The target was the bacterial sulfur carrier protein ThiS: MRVKINDTETVFTGETLFELIKSQGLANRTGLAVAVNEIVISRAEWQFHALKEGDEILIIVPAQGG

The starting antibody Fv, numbered sequentially along each chain, was: VH: QVQLLQGGAGLLKPSETLSLTCAVYGGSISDYFWSWIRQPPGKGLEWIGEISSRGNTKYNPSLESRISISVDTSKNQVFLRVRFVTAADTAVYFCSGDGILEDDDELLDIWGQGTMVTVSS VL: DIVMTQSPLSLPVTPGEPASISCRSSQSVQSLFGPNLLVWYLQKPGQAPHLLIYLASNRASGVPGRFSGSGSGTDFTLKISRVEVEDVGVYYCMQTLKSPKTFGQGTKLEIK

Co-folded model of the target and the binder:
Amino acid sequence: MRVKINDTETVFTGETLFELIKSQGLANRTGLAVAVNEIVISRAEWQFHALKEGDEILIIVPAQGG
Amino acid sequence: QVQLLQGGAGLLKPSETLSLTCAVYGGSISDYFWSWIRQPPGKGLEWIGEISSRGNTKYNPSLESRISISVDTSKNQVFLRVRFVTAADTAVYFCSGDGILEDDDELLDIWGQGTMVTVSS
Amino acid sequence: DIVMTQSPLSLPVTPGEPASISCRSSQSVQSLFGPNLLVWYLQKPGQAPHLLIYLASNRASGVPGRFSGSGSGTDFTLKISRVEVEDVGVYYCMQTLKSPKTFGQGTKLEIK
């Protein structure tokens, strides 16, 4: 399916929001804020949230010091 | 401690269906993504495919028409089927688990012991 | 498919000496958010592979500090600062960014 992640069109080959987050190397990252179509989805719900064609995902990653 | 026990080794004839089982002990099948990987004798590793905790599958396109991966939550088992086998399917087959726990402080990486499958020429 | 190319394919070492293994990908394995979806496995003789390094540079639990991973994008290195006899086996890199997931050819580390 095709989705947008932070405004970048991405081909996703999975089902759930958790799978998408894991595919980006973020599964073990704490402090993420994630929304799908402007609705915030809590970490506990990522594994239950099915994505669909055209979904717009926003992932906010905590700042990292350099 | 989660452990994986693989069933059976076998000699198959060309065109038969390979069926492998991976039994999960000490944990729930729903907590992991499951993969199958194979290794021909003396050769490298090849990813066959995976199944998510919710039953979504991804397959290596080179094998996609001939394989299926499935789970049986009531038996706590993961399965691989490979149809129409040839000598090229001779390999050790591994099942592998990857953790999906909500609050995962460590990556979980669990492998079965491997099952040798030989397809006669 | 993303092709993973390791070098060298055979690596004889003397115990106590350093070792270095290169892994290159035909496409970037870096996610949109920065992490590199690159893992390193060791397969000791007669065993299943086990995880050494994930996300290019993070040591898995229980992996000795002499192992380190580095690199970004398409170019990655596994280093062993001082090889021990128990380190013998075949080392594989694998990318997990795109399906199908793909392994390098393996690097056989041996004691000379």

All structures and binding outcomes were computed predictions, not laboratory measurements.

The first mutant combined heavy-chain p.Asp98Glu and p.Asp104Glu. Asp98 had formed a salt bridge with target Lys22, and Asp104 had grazed target Asn28. Carrying these changes, the modelled complex appeared about as stable as the starting design, which remained the running best. Glu98 kept the salt bridge, suggesting that either acidic side chain could reach the lysine, while Glu104 made no lasting contact.

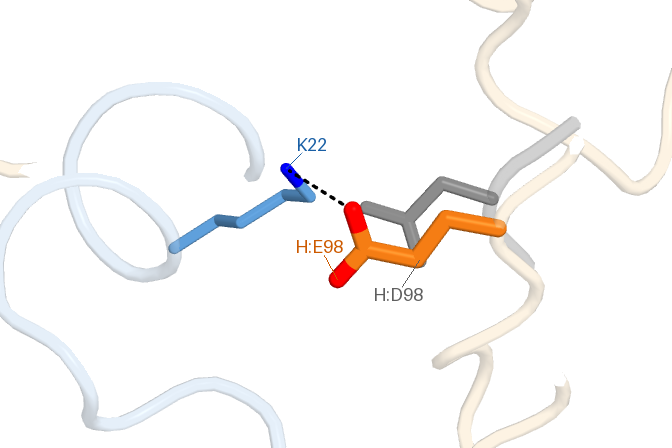
Heavy-chain p.Asp98Glu beside target Lys22, with the old side chain gray, the new one orange and the target residue blue. In every panel, a dashed line is a polar contact in that particular model; the text follows the consensus of the predictions, so the two can differ.

Next came heavy-chain p.Arg54Ile and p.Lys58Gln with light-chain p.Phe33Thr. Arg54 had rested on target Thr16, Lys58 on target Thr13, and Phe33 on target Ile5, Asn6, Gln24, Leu26, Ile59 and Val61. The changes essentially left predicted binding as it was and were not kept. Both heavy-chain positions largely disengaged. Thr33 covered less surface but hydrogen-bonded to target Gln24, and heavy-chain Glu102 gained a salt bridge with target Arg43. These polar contacts may have offset the lost packing.

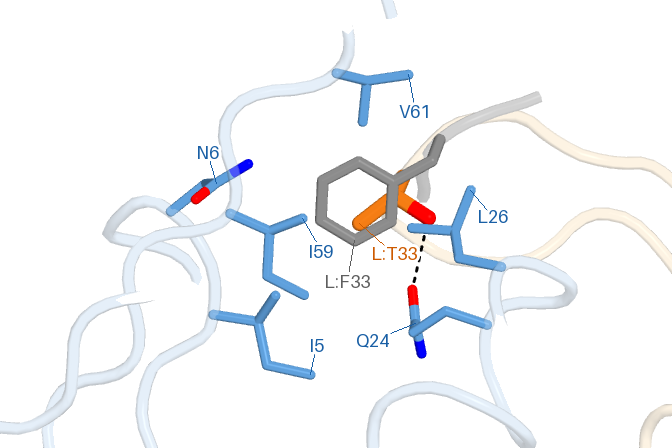
Light-chain p.Phe33Thr among target Ile5, Asn6, Gln24, Leu26, Ile59 and Val61.

Heavy-chain p.Asn56His was paired with light-chain p.Ser99Asp. Asn56 had lain against target Glu15, whereas Ser99 had no consistent partner. Relative to the running best, the pair was predicted to benefit binding and was carried forward. His56 covered target Gly14 as well as Glu15, and Asp99 hydrogen-bonded to target Thr13. The broader ring, the new hydrogen-bond acceptor or both could have helped.

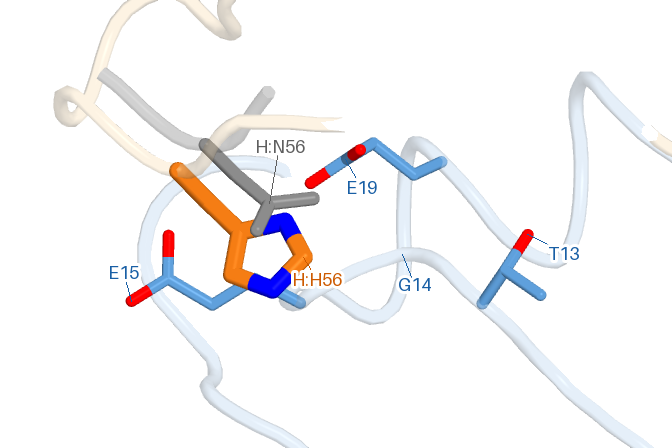
Heavy-chain p.Asn56His near target Thr13, Gly14, Glu15 and Glu19.

Heavy-chain p.Phe33Glu and p.Arg54Val were tried with light-chain p.Asp99Tyr. In the running best, Phe33 contacted target Phe18 and Glu19, Arg54 formed a salt bridge with target Glu15, and Asp99 bonded to target Thr13. As far as predicted binding went, the set was detrimental, and it was discarded. Glu33 paired with target Lys22 but lay close to the like-charged target Glu19. Val54 touched target Phe48, and Tyr99 only brushed target Thr13. Repulsion and the lost polar bonds plausibly outweighed the new contacts.

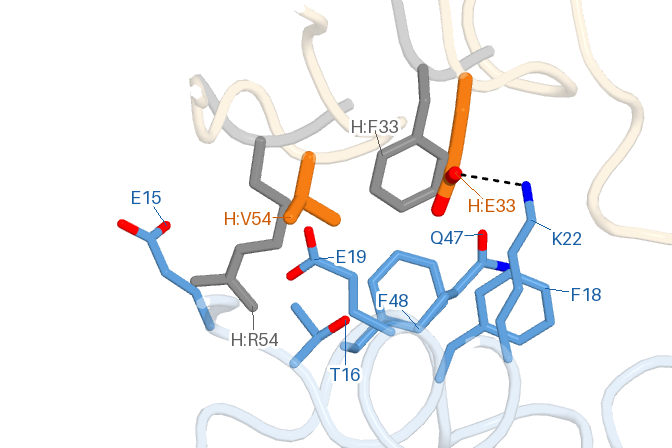
Heavy-chain p.Arg54Val and p.Phe33Glu with target Glu15, Phe18, Glu19, Lys22 and Phe48.

Heavy-chain p.Ile100Val and p.Leu107Lys altered residues that had, respectively, packed against target Phe18 and skimmed target Asn28. They left the modelled antibody binding about as tightly as the running best and were not adopted. Val100 lay against target Asn28 instead, and Lys107 remained marginal, so one small contact may simply have replaced another.

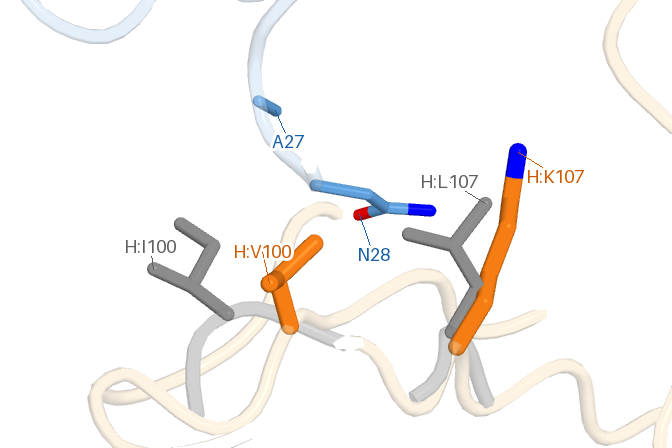
Heavy-chain p.Ile100Val and p.Leu107Lys near target Ala27 and Asn28, with the old binder superposed on the new pose.

The following mutant joined heavy-chain p.Asp105Leu and p.Leu107Pro to light-chain p.Pro35Asn. Asp105 and Leu107 had scarcely reached target Asn28, and Pro35 had sat against target Gly25. With these changes, the modelled complex appeared more stable than the running best and replaced it. Leu105 made a backbone hydrogen bond to target Asn28 and packed against that residue and target Arg43, while Pro107 stayed peripheral. Asn35 bonded to the backbone of target Gln24 and Gly25, using an amide that proline lacks. Either set of contacts could have accounted for the gain.

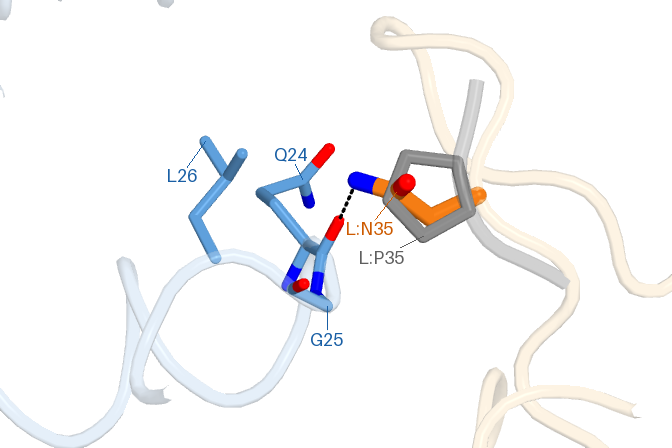
Light-chain p.Pro35Asn beside target Gln24, Gly25 and Leu26.

Heavy-chain p.Ile29Val and p.Ser53Pro affected residues with no persistent target contact. Their net effect was to reduce predicted binding, and they were dropped. Neither new residue engaged the target, yet heavy-chain Leu105 lost its packing against target Asn28 and Arg43, as did light-chain Leu55 against target Gly25. This suggested an indirect effect on loop shape or binding orientation.

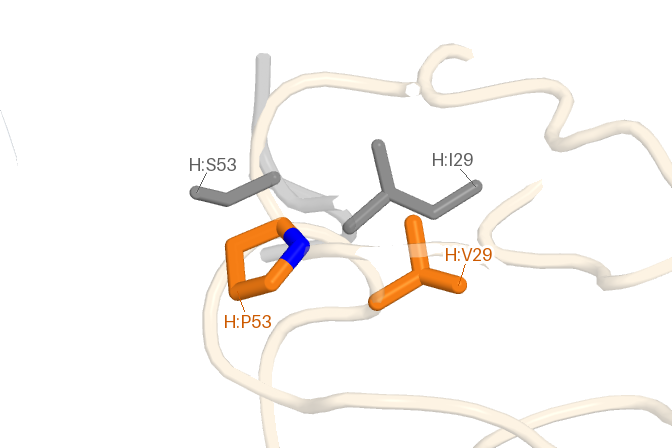
Heavy-chain p.Ile29Val and p.Ser53Pro, with no target residue close enough to draw.

Heavy-chain p.Tyr32Phe, p.Ser53Pro and p.Leu108Ile likewise replaced residues lacking a regular target partner. Relative to the running best, they were computed to be detrimental to binding and were not kept. The new residues also stayed clear of the target, and heavy-chain Arg54 lost its packing against target Thr16. The contacts explained little, but the proline shared with the previous mutant may have constrained its loop unfavorably.

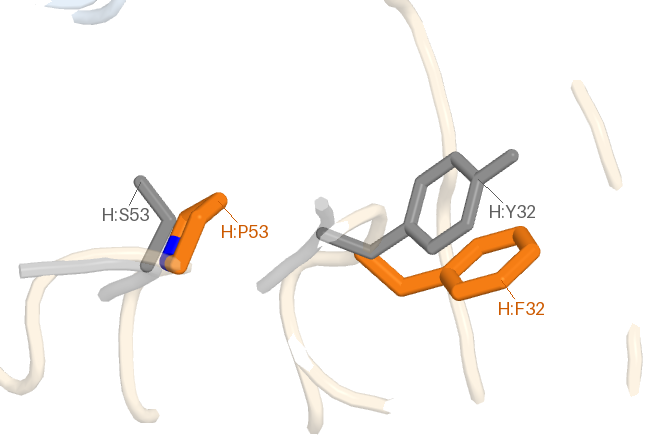
Heavy-chain p.Tyr32Phe and p.Ser53Pro, with no target residue within drawing range.

Heavy-chain p.Phe33Pro and p.Ser52Gln were combined with light-chain p.Ser31Ile. Phe33 had packed against target Phe18 and Glu19, Ser52 had grazed target Glu15 and Glu19, and Ser31 had hydrogen-bonded to the backbone of target Gln24. For predicted binding, the combination was severely detrimental, and it was rejected. The antibody could not be placed reliably on the target, so no new contacts could be assigned. Removing both an aromatic ring and a bonding hydroxyl was a possible cause.

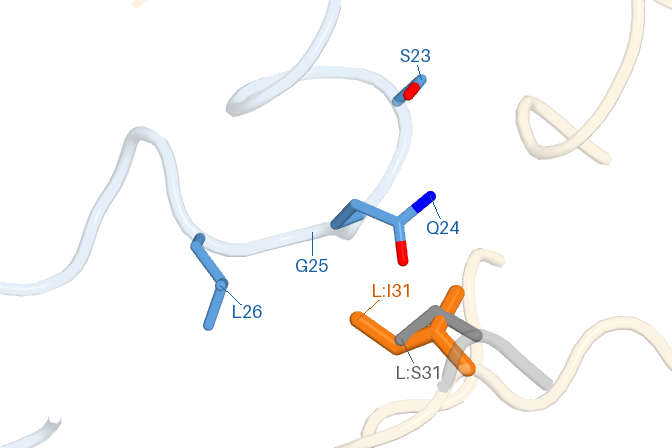
Light-chain p.Ser31Ile with target Ser23, Gln24, Gly25 and Leu26.

Heavy-chain p.Glu106His accompanied light-chain p.Leu32Ala. Glu106 had lightly touched target Asn28, while Leu32 had packed against target Ile5 and Thr8 and made a backbone hydrogen bond to target Gln24. The changes were expected to leave the antibody binding far less tightly and were set aside. His106 remained marginal, but Ala32 only brushed target Gln24, and light-chain Asn35 lost its bond to target Gly25. The leucine's hydrophobic bulk had probably helped seat this loop, although that change was not tested alone.

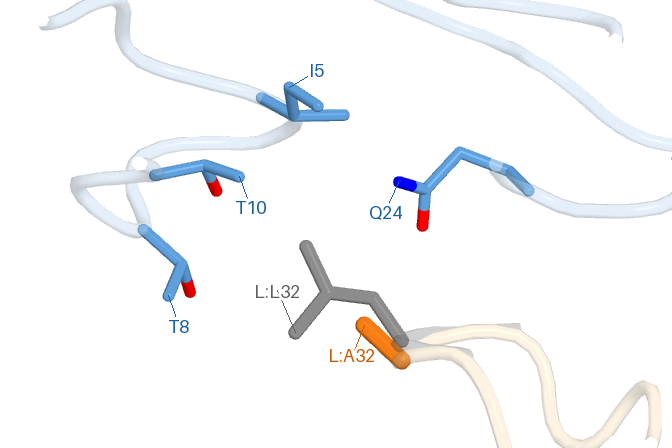
Light-chain p.Leu32Ala near target Ile5, Thr8, Thr10 and Gln24.

Heavy-chain p.Ile100Val recurred, now with heavy-chain p.Leu101Asn. Ile100 had contacted target Phe18 and Ala27, and Leu101 had no stable partner. Carrying this pair, the modelled complex appeared more stable and became the running best. Val100 retained target Phe18, and Asn101 stayed out of contact. Nearby, heavy-chain Glu102 gained a salt bridge with target Arg43 and heavy-chain Leu105 reached target Arg29, although light-chain Asp99 lost its bond to target Thr13. The heavy-chain loop may have settled more favorably. Because Val100 had earlier appeared in a neutral mutant, the gain seemed to depend on Asn101 or the intervening changes.

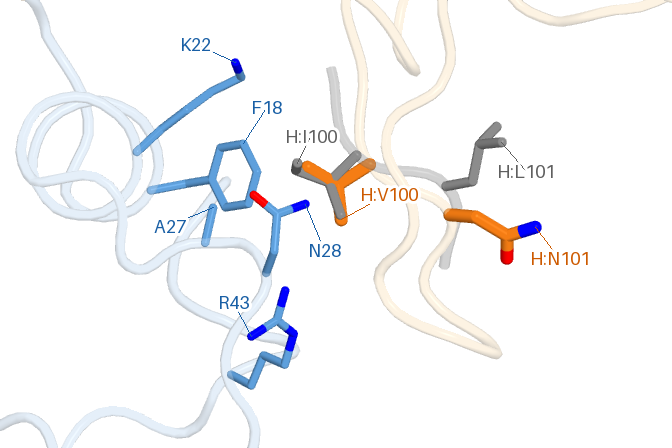
Heavy-chain p.Ile100Val and p.Leu101Asn with target Phe18, Lys22, Ala27, Asn28 and Arg43.

Light-chain p.Phe33Met, p.Asn35Tyr and p.Tyr54Gly followed. Phe33 had covered the patch around target Ile5, Leu26, Ile59 and Val61, Asn35 had bonded to the backbone of target Gln24 and Gly25, and framework Tyr54 had leaned on target Asn28. Together the changes sharply reduced predicted binding and were discarded. Met33 covered only part of the patch, and Tyr35 traded the backbone bonds for contacts with target Leu26 and Arg29. Gly54 had no lasting partner, and heavy-chain Leu105 lost its hold on target Asn28. Since a threonine had been tolerated at light-chain position 33, the other losses seemed the likelier cause.

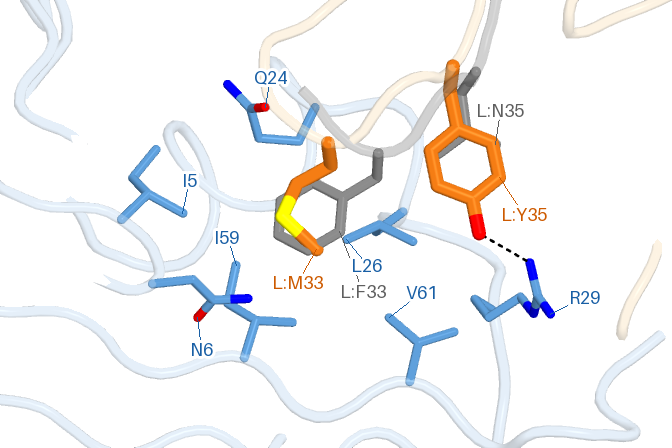
Light-chain p.Phe33Met and p.Asn35Tyr among target Ile5, Gln24, Leu26, Arg29, Ile59 and Val61.

Heavy-chain p.Asp98Tyr was tested with light-chain p.Ser31Arg and p.Phe33Leu. Asp98 had paired with target Lys22, Ser31 had bonded to the target Gln24 backbone, and Phe33 had occupied the same largely hydrophobic patch. Relative to the running best, this mutant was predicted to be highly detrimental to binding and was not retained. No dependable arrangement of the complex emerged. Loss of the negative charge and crowding by arginine were plausible but unconfirmed explanations.

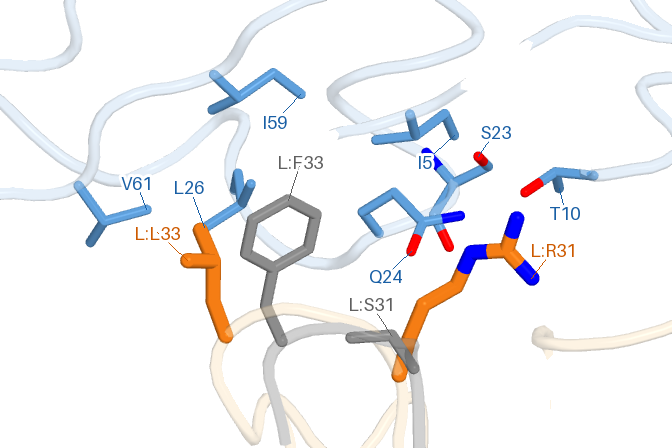
Light-chain p.Phe33Leu and p.Ser31Arg, superposed on the earlier design's pose, near target Ile5, Ser23, Gln24, Leu26 and Ile59.

Heavy-chain p.Ile29Val and p.Leu108Ile were then combined, at positions that had not engaged the target. As far as computed binding went, they were neutral, and the running best stood. Neither new residue made a lasting contact. Each had earlier accompanied heavy-chain p.Ser53Pro, so their tolerance here, albeit in an updated background, pointed to the proline as the cause of those losses.

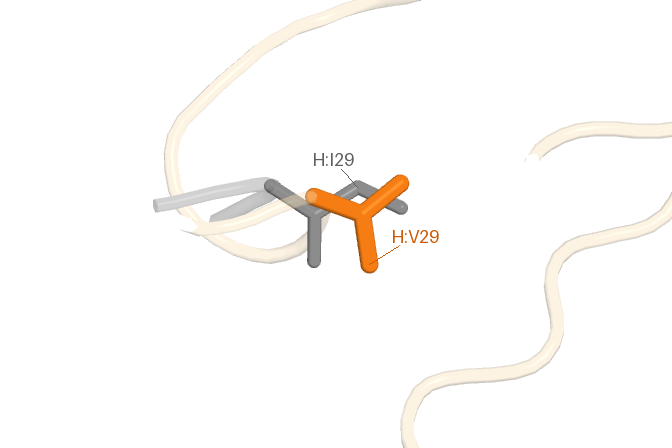
Heavy-chain p.Ile29Val, with no target residue near enough to show.

Heavy-chain p.Leu105Met was joined by light-chain p.Tyr54Trp and p.Leu55Asp. Leu105 had contacted target Asn28, Arg29, Thr30 and Arg43, Tyr54 had met target Asn28, and Leu55 had rested on target Gly25. The changes were predicted to leave the antibody binding less tightly and were rejected. Met105 kept its contacts except with target Arg29, Trp54 still met target Asn28, and Asp55 hardly reached target Gly25. Heavy-chain Arg54 shifted from its salt bridge with target Glu15 to target Gln47 and Phe48, and heavy-chain Val100 left target Phe18. Replacing nonpolar packing with a carboxylate may have contributed, but no change was isolated.

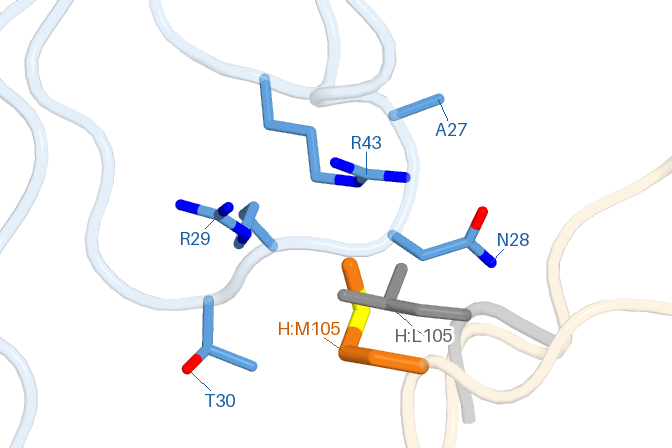
Heavy-chain p.Leu105Met beside target Ala27, Asn28, Arg29, Thr30 and Arg43.

The overall best design carried heavy-chain p.Asn56His, p.Ile100Val, p.Leu101Asn, p.Asp105Leu and p.Leu107Pro with light-chain p.Pro35Asn and p.Ser99Asp. Its interface was modelled with confidence, and it was predicted to bind far better than the starting design. Its sequence was: VH: QVQLLQGGAGLLKPSETLSLTCAVYGGSISDYFWSWIRQPPGKGLEWIGEISSRGHTKYNPSLESRISISVDTSKNQVFLRVRFVTAADTAVYFCSGDGVNEDDLEPLDIWGQGTMVTVSS VL: DIVMTQSPLSLPVTPGEPASISCRSSQSVQSLFGNNLLVWYLQKPGQAPHLLIYLASNRASGVPGRFSGSGSGTDFTLKISRVEVEDVGVYYCMQTLKDPKTFGQGTKLEIK

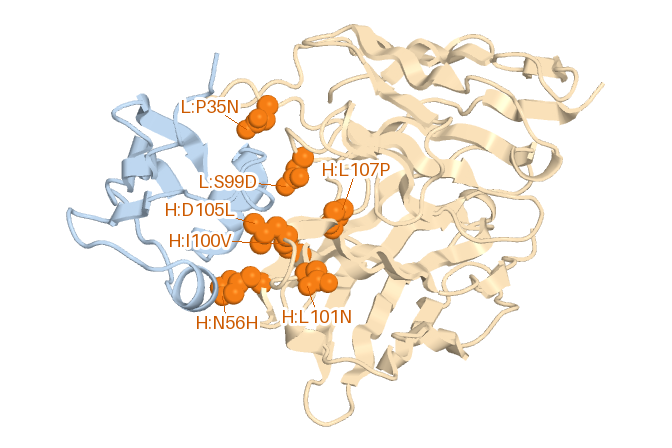
The whole final complex, with the target pale blue, the binder pale orange and side chains differing from the start shown as orange spheres.

Overall, the predictions favored a light chain that gripped target Gln24 and Gly25 through small hydrogen-bonding side chains at positions 31 and 35, with a bulky hydrophobic residue at 32 against target Ile5 and Thr8. Light-chain Tyr54 and Leu55 added packing, while light-chain Phe33 seemed replaceable in at least one context despite its broad contacts. In the heavy chain, they favored an aromatic residue at 33 over target Phe18 and Glu19, histidine at 56 beside target Glu15, acidic residues at 98 and 102 facing target Lys22 and Arg43, and leucine at 105 against target Asn28. Although the evidence came from combined changes, the predictions disfavored proline at heavy-chain 53, an acid or proline at heavy-chain 33, bulky residues at light-chain 31 or 35, truncation of light-chain Leu32 or Tyr54, and an acid at light-chain 55.